Biochemist: How does a small helical protein grip a surface where greasy side chains lie beside polar rings and exposed backbone? That is the problem posed by this site on a DUF1488 domain-containing protein from Burkholderiaceae.

The target is: MERSLDILVVHGFAVREGRGKWACCYEIRLAIIGGPLLYRGELHGRCFATEDAAITAAREIGEREASRHLDTARAMFVALTRLPLP

The starting 74-residue minibinder is: HAKAQLLPAALLLISEAMSEGNMTVEEAIERAKNILKDAVRKGNLKGVTEDDVDKTIEGLRERRGKFEEFFKNQ

Backbone model:
């Protein structure tokens, strides 16, 4: 289990699409408030030969997307907390 | 520690709500408030009260114009 972020948890999972064909899907949840879904995505146009390969790809993509969401929230946090009061 | 996470959690919830493109900043803030209060009621935020959530949300509402500006530049 990869834990890349303090506030977010990424779950990767495989979806069987046929014999020896796996697609991947990921969910990003807010771990600190009981895990409500923040975002769900899937890797379009790619299949994997094994369940493990699909899960690994799903985690890598999900972690990259979770980092992007965190960067946005950090930018908002800085903008909102460091601005001079009127 | 858990109180320090309220603002980041609220910002993440607001960011996702706004990214869906069918919600005003006011609606996104209200949604985040309700989700955070639910988490407090369920005991998922140890040492955090509903008043702590209200204070955090009030602070965001006071800065609503900065939210609107931020999302226009996103």
């Amino acid at each position: 289990m990869e834990r890349s972020l303090d506030i977010l948890v990424v779950h990767g999972f495989a979806v069987r699409e046929g014999r020896g064909k796996w697609a991947c899907c990921y969910e990003i949840r807010l771990a600190i408030i009981g895990g409500p879904l923040l975002y769900r995505g899937e890797l379009h146009g790619r299949c994997f030969a094994t369940e493990d390969a699909a899960i690994t790809a799903a985690r890598e993509i999900g972690e990259r997307e979770a980092s992007r969401h965190l960067d946005t929230a950090r930018a908002m946090f800085v903008a909102l907390t460091r601005l001079p009061l009127p | 520690h858990a109180k320090a996470q309220l603002l980041p959690a609220a910002l993440l919830l607001i960011s996702e709500a706004m990214s869906e493109g069918n919600m005003t900043v006011e609606e996104a803030i209200e949604r985040a408030k309700n989700i955070l209060k639910d988490a407090v009621r369920k005991g998922n935020l140890k040492g955090v009260t509903e008043d702590d959530v209200d204070k955090t949300i009030e602070g965001l509402r006071e800065r609503r114009g900065k939210f609107e500006e931020f999302f226009k530049n996103q």

Structural biologist: All the structures and binding changes here are computed predictions, not observations. Each design modifies the running best, and its replacements carry forward only if it ranks higher.

Biochemist: In the binder's first helix, Leu11 touches target Met76 and Phe77, and Glu16 touches target Leu38 and Tyr39. Does binding get worse or better with Leu11→Tyr and Glu16→Tyr?

Structural biologist: Worse, the prediction says. No reliable pose emerges, so contacts cannot explain the loss or assign it to either tyrosine.

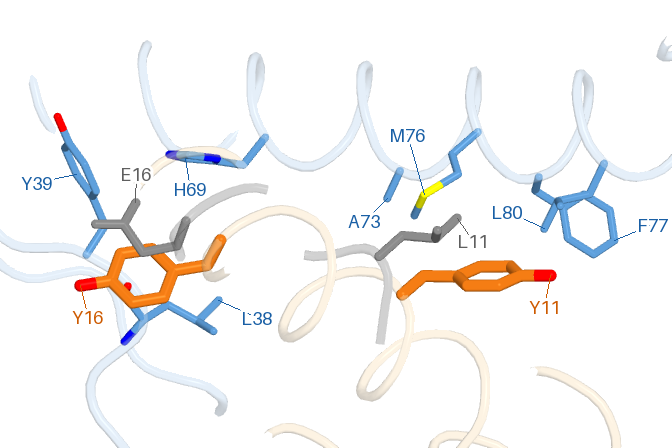
Leu11→Tyr and Glu16→Tyr near target Leu38, Tyr39, Met76 and Phe77, with old side chains gray, new ones orange and target residues blue. Throughout, dashed lines are the polar contacts of just the one model drawn; a bond that most other predictions lack is treated as absent in the text.

Biochemist: Glu16 is still against target Leu38 and Tyr39, while Phe67, in the third helix, meets target Met76 and Leu80. Do Glu16→Ile and Phe67→Ile leave affinity intact?

Structural biologist: Predicted affinity actually increases, and this becomes the running best. Ile16 adds target His69 to the old partners, while Ile67 keeps only Leu80. A nonpolar side chain may suit the Leu38 patch better than a carboxylate, though the replacements aren't separated.

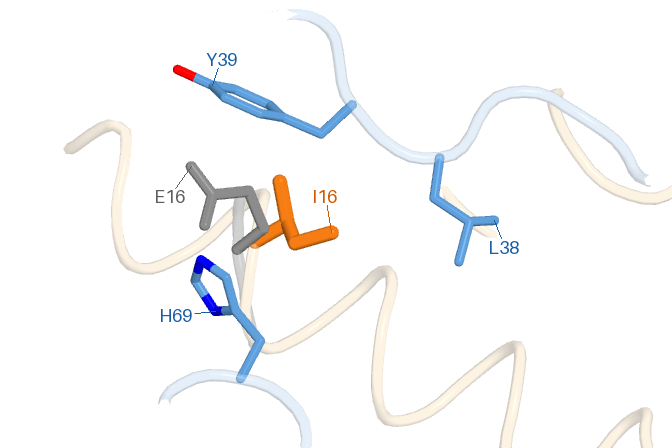
Glu16→Ile beside target Leu38, Tyr39 and His69, with the old binder laid onto the new pose.

Biochemist: Leu11 now rests on target Ala73, Met76 and Phe77, and loop residue Glu20 grazes target Tyr39. Would a design with Leu11→Pro and Glu20→Leu bind less well than the running best?

Structural biologist: Yes, less well, as modelled. Leu20 settles against Tyr39, but Pro11 loses Phe77 and hardly reaches Ala73 or Met76. Proline lacks a backbone amide hydrogen, so it may also disturb the helix.

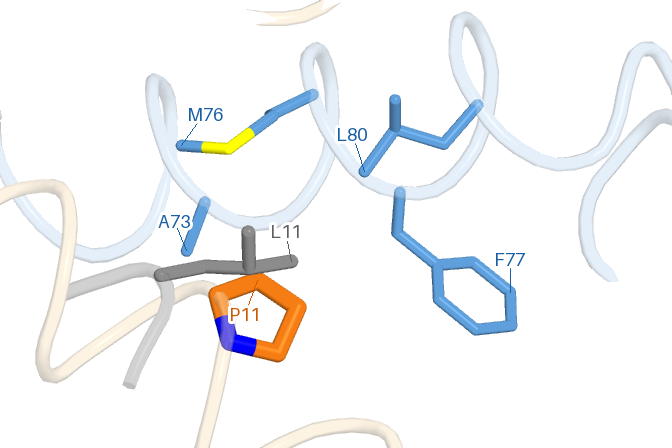
Leu11→Pro near target Ala73, Met76, Phe77 and Leu80.

Biochemist: Next to Leu11 and its patch, binder Leu12 nestles among target Ile7, Leu8, Leu38, His69, Leu70 and Ala73. Is Leu11→Ser with Leu12→Ala an upgrade?

Structural biologist: No, a predicted downgrade. Ser11 retains just Ala73, which Ala12 only brushes. Both side chains are probably too short to cover the nonpolar surface that the leucines bury.

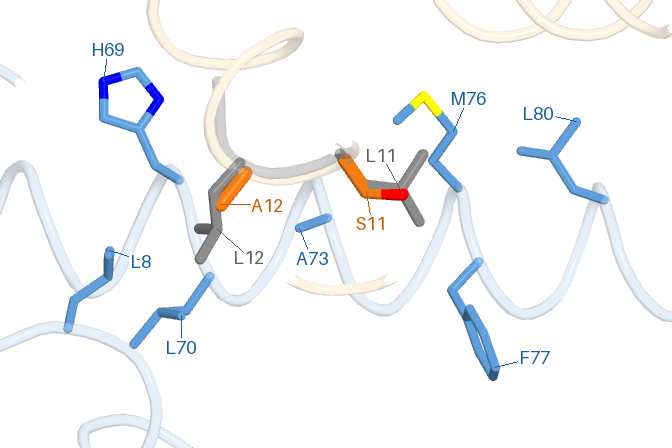
Leu11→Ser and Leu12→Ala with target Leu8, His69, Leu70, Ala73, Met76 and Phe77.

Biochemist: In the first helix, Ser15 hydrogen-bonds to target His69 and touches Thr72, while Ile16 meets target Leu38, Tyr39 and His69. Would Ser15→Asn with Ile16→Leu bind weaker or stronger?

Structural biologist: Weaker is the expectation. Asn15 keeps Thr72 but lacks the hydrogen bond, and Leu16 lets go of Tyr39. Either loss could be responsible.

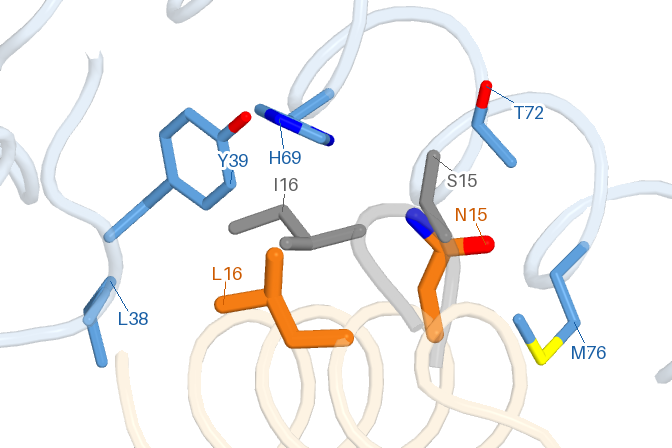
Ser15→Asn and Ile16→Leu near target Leu38, Tyr39, His69 and Thr72.

Biochemist: Take Leu11 again, on target Ala73, Met76 and Phe77, and Glu20, at the edge of target Tyr39. If the binder carried Leu11→Tyr and Glu20→Val, would binding get stronger?

Structural biologist: No, it is predicted to weaken sharply. Tyr11 trades Ala73 for target Leu80 and Thr81, and Val20 contacts target Tyr39 and His69. Those contacts don't explain the drop, although the bulky phenol may fit poorly against the target helix.

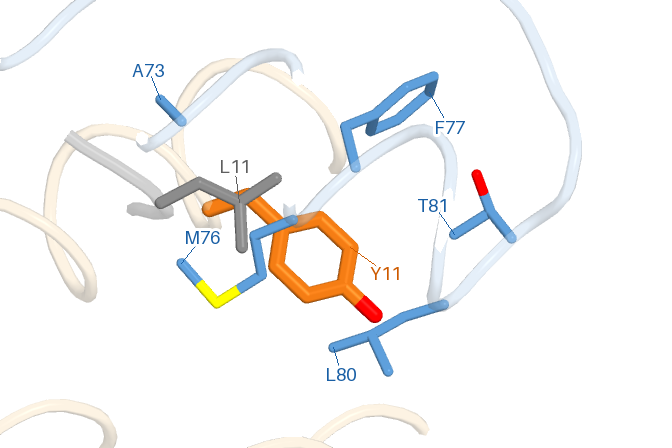
Leu11→Tyr with target Ala73, Met76, Phe77, Leu80 and Thr81.

Biochemist: Ser15 has its hydrogen bond to target His69, and Phe71, in the third helix, lies on target Thr72 and Met76. Is binding worse or better with Ser15→Met and Phe71→Ile?

Structural biologist: Far worse, by the prediction. Methionine cannot reproduce serine's hydroxyl bond, but the pose is too uncertain to support any explanation.

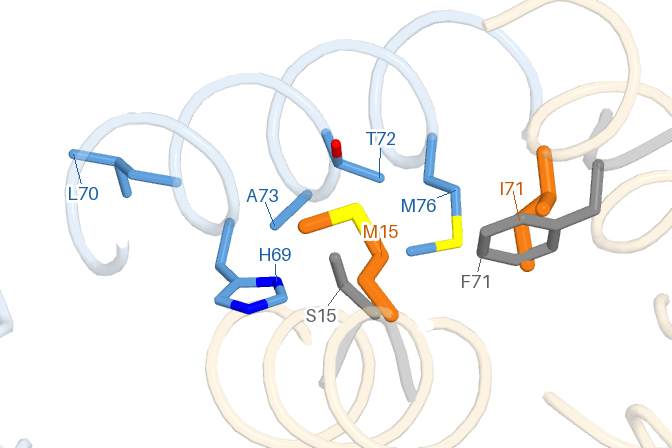
Ser15→Met and Phe71→Ile near target His69, Thr72 and Met76, with the variant laid onto the earlier design's pose.

Biochemist: Ile16 sits against target Leu38, Tyr39 and His69. Does Ile16→Phe alone leave affinity intact?

Structural biologist: Computed affinity actually rises a great deal, making this the running best. Phe16 keeps those partners and reaches Leu8 and Ile28 on the target's strands. The larger ring appears to fill a hydrophobic recess that isoleucine leaves partly empty.

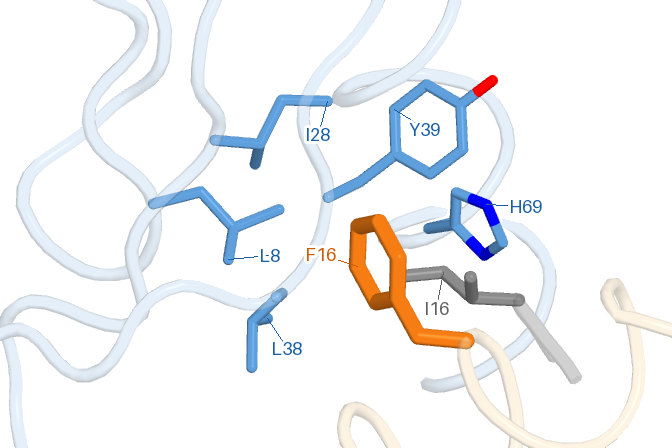
Ile16→Phe among target Leu8, Ile28, Leu38, Tyr39 and His69.

Biochemist: Also in the first helix, Leu7 touches target Phe77 and Leu13 touches target Leu30. Is Leu7→Ile with Leu13→Gln an upgrade?

Structural biologist: No, a large downgrade in the predictions. Ile7 keeps Phe77, while Gln13 shifts to target Leu38. Binder Phe16 loses target Leu8, and binder Leu36 and Ala39 lose target Ile33. A polar amide among these greasy groups may unsettle the packing, but Ile7 could contribute.

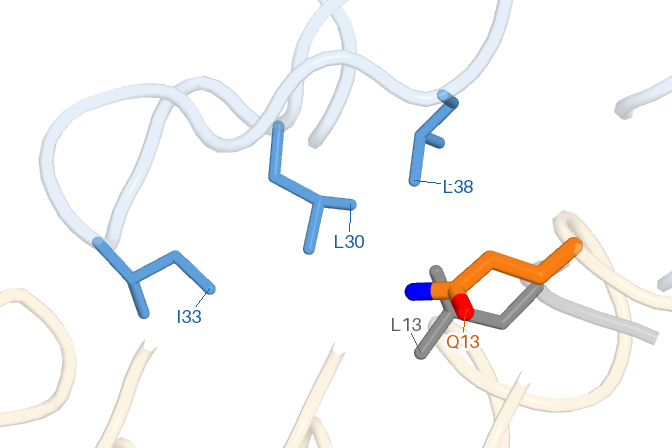
Leu13→Gln near target Leu30, Ile33 and Leu38.

Biochemist: Phe16 reaches in to target Leu8 and Ile28, and Phe71 covers target Thr72 and Met76. Would Phe16→Leu with Phe71→Met bind weaker than the running best, or stronger?

Structural biologist: Much weaker, as modelled. Leu16 holds target Leu38, Tyr39 and His69 but falls short of Leu8 and Ile28, and Met71 keeps only Met76. Vacating the recess plausibly accounts for part of the loss.

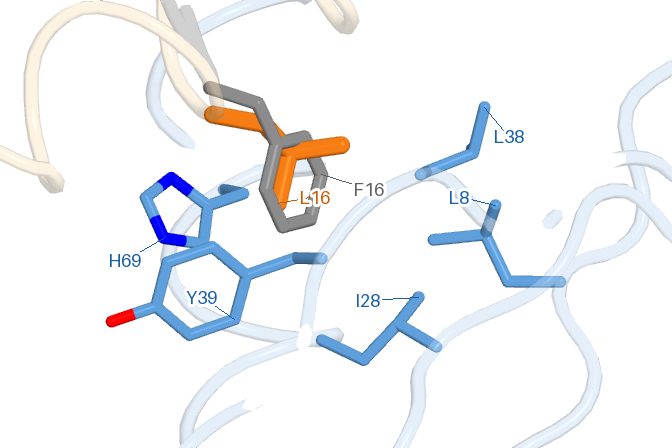
Phe16→Leu with target Leu8, Ile28, Leu38, Tyr39 and His69.

Biochemist: Leu60, in the third helix, only skims target Leu80. If the binder carried Leu60→Asn, would binding strengthen?

Structural biologist: No, it is expected to weaken instead. Asn60 has no lasting target contact, and binder Phe71 loses target Thr72. The interface explains little here; perhaps leucine supports the binder's own fold, as asparagine is less at home in helices.

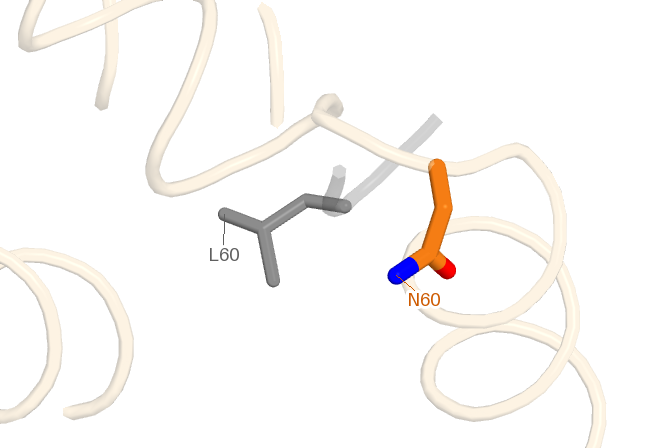
Leu60→Asn, with the old binder laid onto the new pose and no target residue close enough to draw.

Biochemist: Leu11 lies on target Ala73, Met76 and Phe77, and Phe16 occupies its recess. Does affinity stay intact with Leu11→Ala and Phe16→Gln?

Structural biologist: No, predicted affinity drops steeply. Ala11 makes only glancing contact. Gln16 hydrogen-bonds to the backbone of target Leu38 and, through its own backbone, to Tyr39, but misses Leu8 and Ile28. Binder Ser15 also loses its bond to target His69. The new bonds apparently cannot repay these losses.

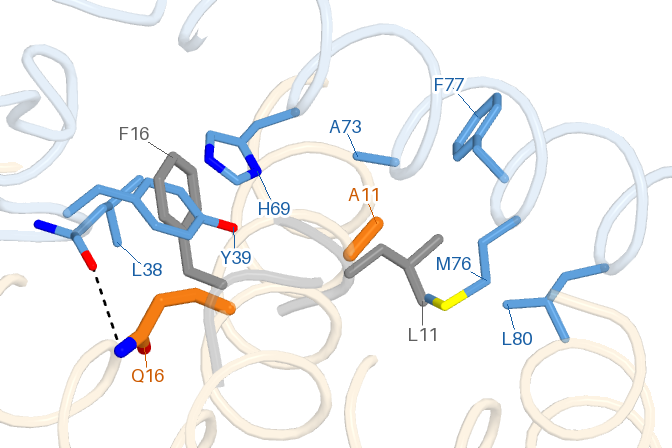
Leu11→Ala and Phe16→Gln near target Leu38, Tyr39, Ala73, Met76 and Phe77.

Biochemist: Ala9, in the first helix, scarcely reaches target Leu30, Ile32 and Ile33, while Leu13 rests on that same Leu30. Would Ala9→Leu with Leu13→Ile bind less well?

Structural biologist: No, it is predicted to bind better, and becomes the running best. Leu9 lies against Leu30 and Ile32, while Ile13 just brushes target Leu38. The longer side chain at 9 seems to take over this nonpolar patch, though neither replacement appears alone.

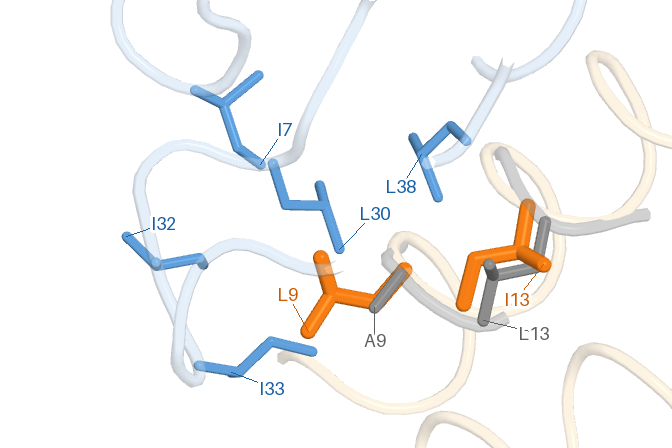
Ala9→Leu and Leu13→Ile with target Leu30, Ile32, Ile33 and Leu38.

Biochemist: Leu12 now fits among target Leu8, His69, Leu70 and Ala73. Is Leu12→Trp an upgrade?

Structural biologist: No, a severe computed downgrade. Trp12 extends to target Ile28, Leu38 and Ala66, hydrogen-bonding to the Ala66 backbone. However, binder Phe16 loses target Leu8 and Leu38, suggesting that the indole competes for space that Phe16 already uses well.

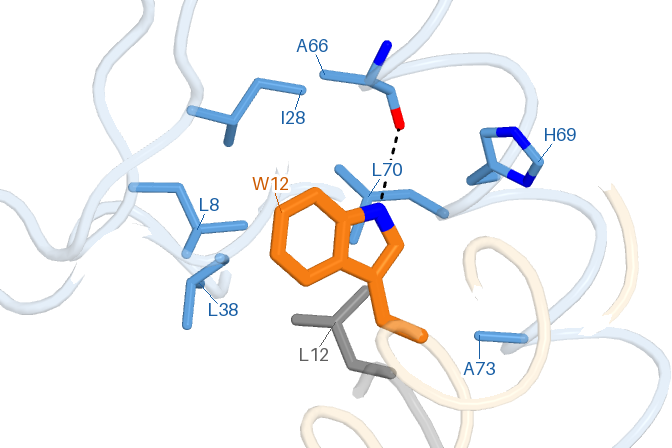
Leu12→Trp among target Leu8, Ile28, Leu38, Ala66, His69 and Leu70.

Biochemist: Leu11 currently touches target Met76, Phe77 and Leu80, and Phe16 touches target Leu8, Ile28, Leu38, Tyr39 and His69. Would Leu11→Val with Phe16→His bind weaker or stronger?

Structural biologist: Far weaker, the prediction indicates. Val11 exchanges Leu80 for target Ala73. His16 hydrogen-bonds to His69 but loses Ile28 and Tyr39, and binder Ser15 no longer bonds to His69. A smaller, polar ring is probably a poor substitute here.

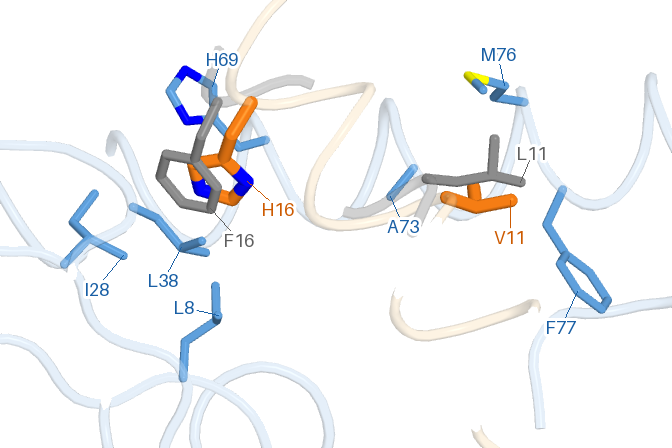
Leu11→Val and Phe16→His near target Leu8, Leu38, His69, Ala73, Met76 and Phe77.

Biochemist: Phe16 has those same partners, whereas Gly65, in the third helix, has no persistent target contact. Would Phe16→Gln with Gly65→Asp make binding stronger?

Structural biologist: No, modelled binding weakens greatly. Gln16 hydrogen-bonds to target His69 but gives up Leu8 and Ile28, and Asp65 finds no regular partner. The emptied recess is again a likely cause, though aspartate could affect the binder's helix.

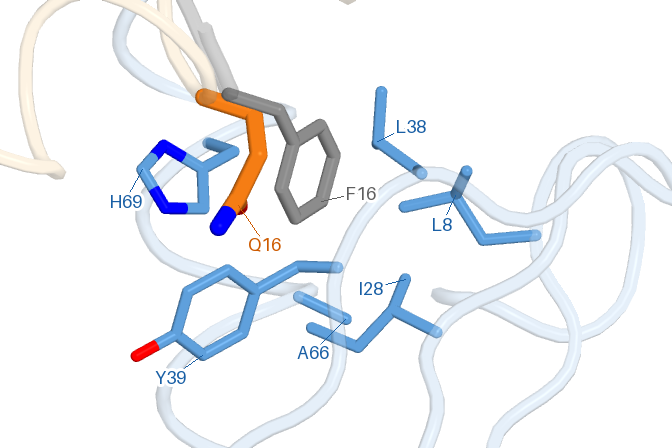
Phe16→Gln with target Leu8, Ile28, Leu38, Tyr39 and His69.

Biochemist: Glu20, in its loop, now leans on target Tyr39. Does binding get worse or better with Glu20→Asn?

Structural biologist: Most likely neither, as computed, so the running best stays. Asn20 also leans on Tyr39, which suggests that this contact doesn't need the charge.

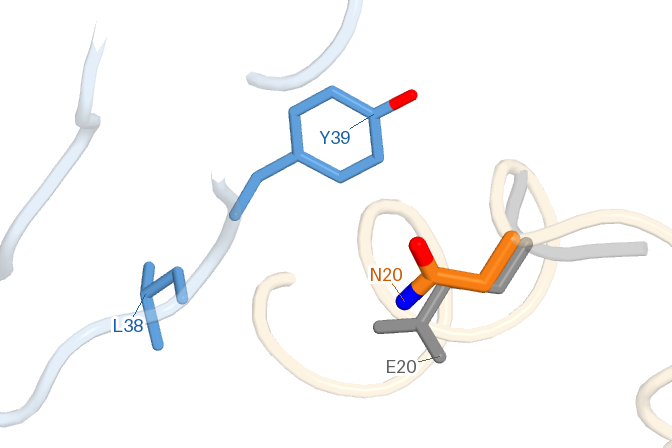
Glu20→Asn beside target Leu38 and Tyr39.

Biochemist: Asn44, in another binder loop, touches target Ile33 and hydrogen-bonds to its backbone. Does Asn44→Tyr leave affinity intact?

Structural biologist: Yes, predicted affinity is about the same, and the replacement isn't kept. Tyr44 loses the hydrogen bond but lies across target Ile33 and Gly34, perhaps an even trade.

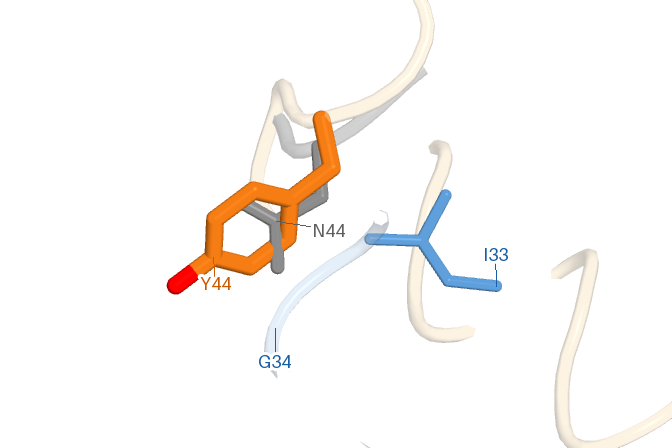
Asn44→Tyr beside target Ile33 and Gly34.

Biochemist: Which design is best overall?

Structural biologist: The one carrying Ala9→Leu, Leu13→Ile, Glu16→Phe and Phe67→Ile. It is predicted to bind far better than the start, with a confidently modelled interface.

Its sequence is: HAKAQLLPLALLIISFAMSEGNMTVEEAIERAKNILKDAVRKGNLKGVTEDDVDKTIEGLRERRGKIEEFFKNQ

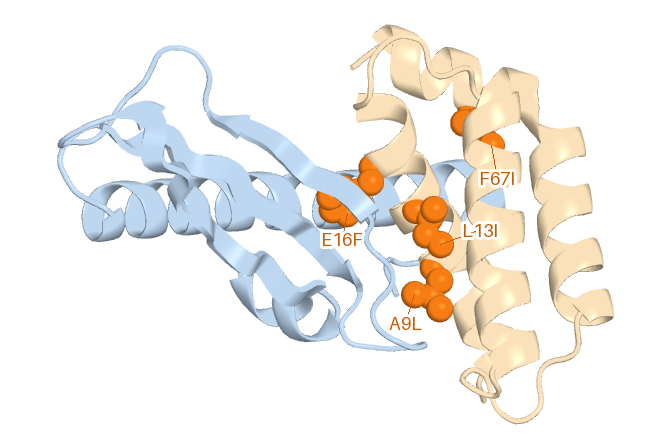
The whole final complex, with the target pale blue, the binder pale orange and side chains that differ from the start as orange spheres.

Biochemist: What does this target want from a binder?

Structural biologist: The predictions favor a first helix with nonpolar side chains of well-matched size. The clearest cases are phenylalanine at 16, reaching target Leu8 and Ile28, and leucine beside it at 12. Paired replacements also point to leucine at 11 against target Met76 and Phe77, leucine at 9 against target Leu30 and Ile32, and serine at 15 bonding to target His69. From the binder's third helix, Ile67, Phe70 and Phe71 cover the target helix from Thr72 to Leu80, and Leu60 seems worth keeping. Binder loop positions 20 and 44 tolerate some change.

The predictions disfavor tryptophan at binder position 12, and designs that shrink 11 or 12, put proline or tyrosine at 11, or exchange Phe16 for something smaller or polar, even when it offers a new hydrogen bond.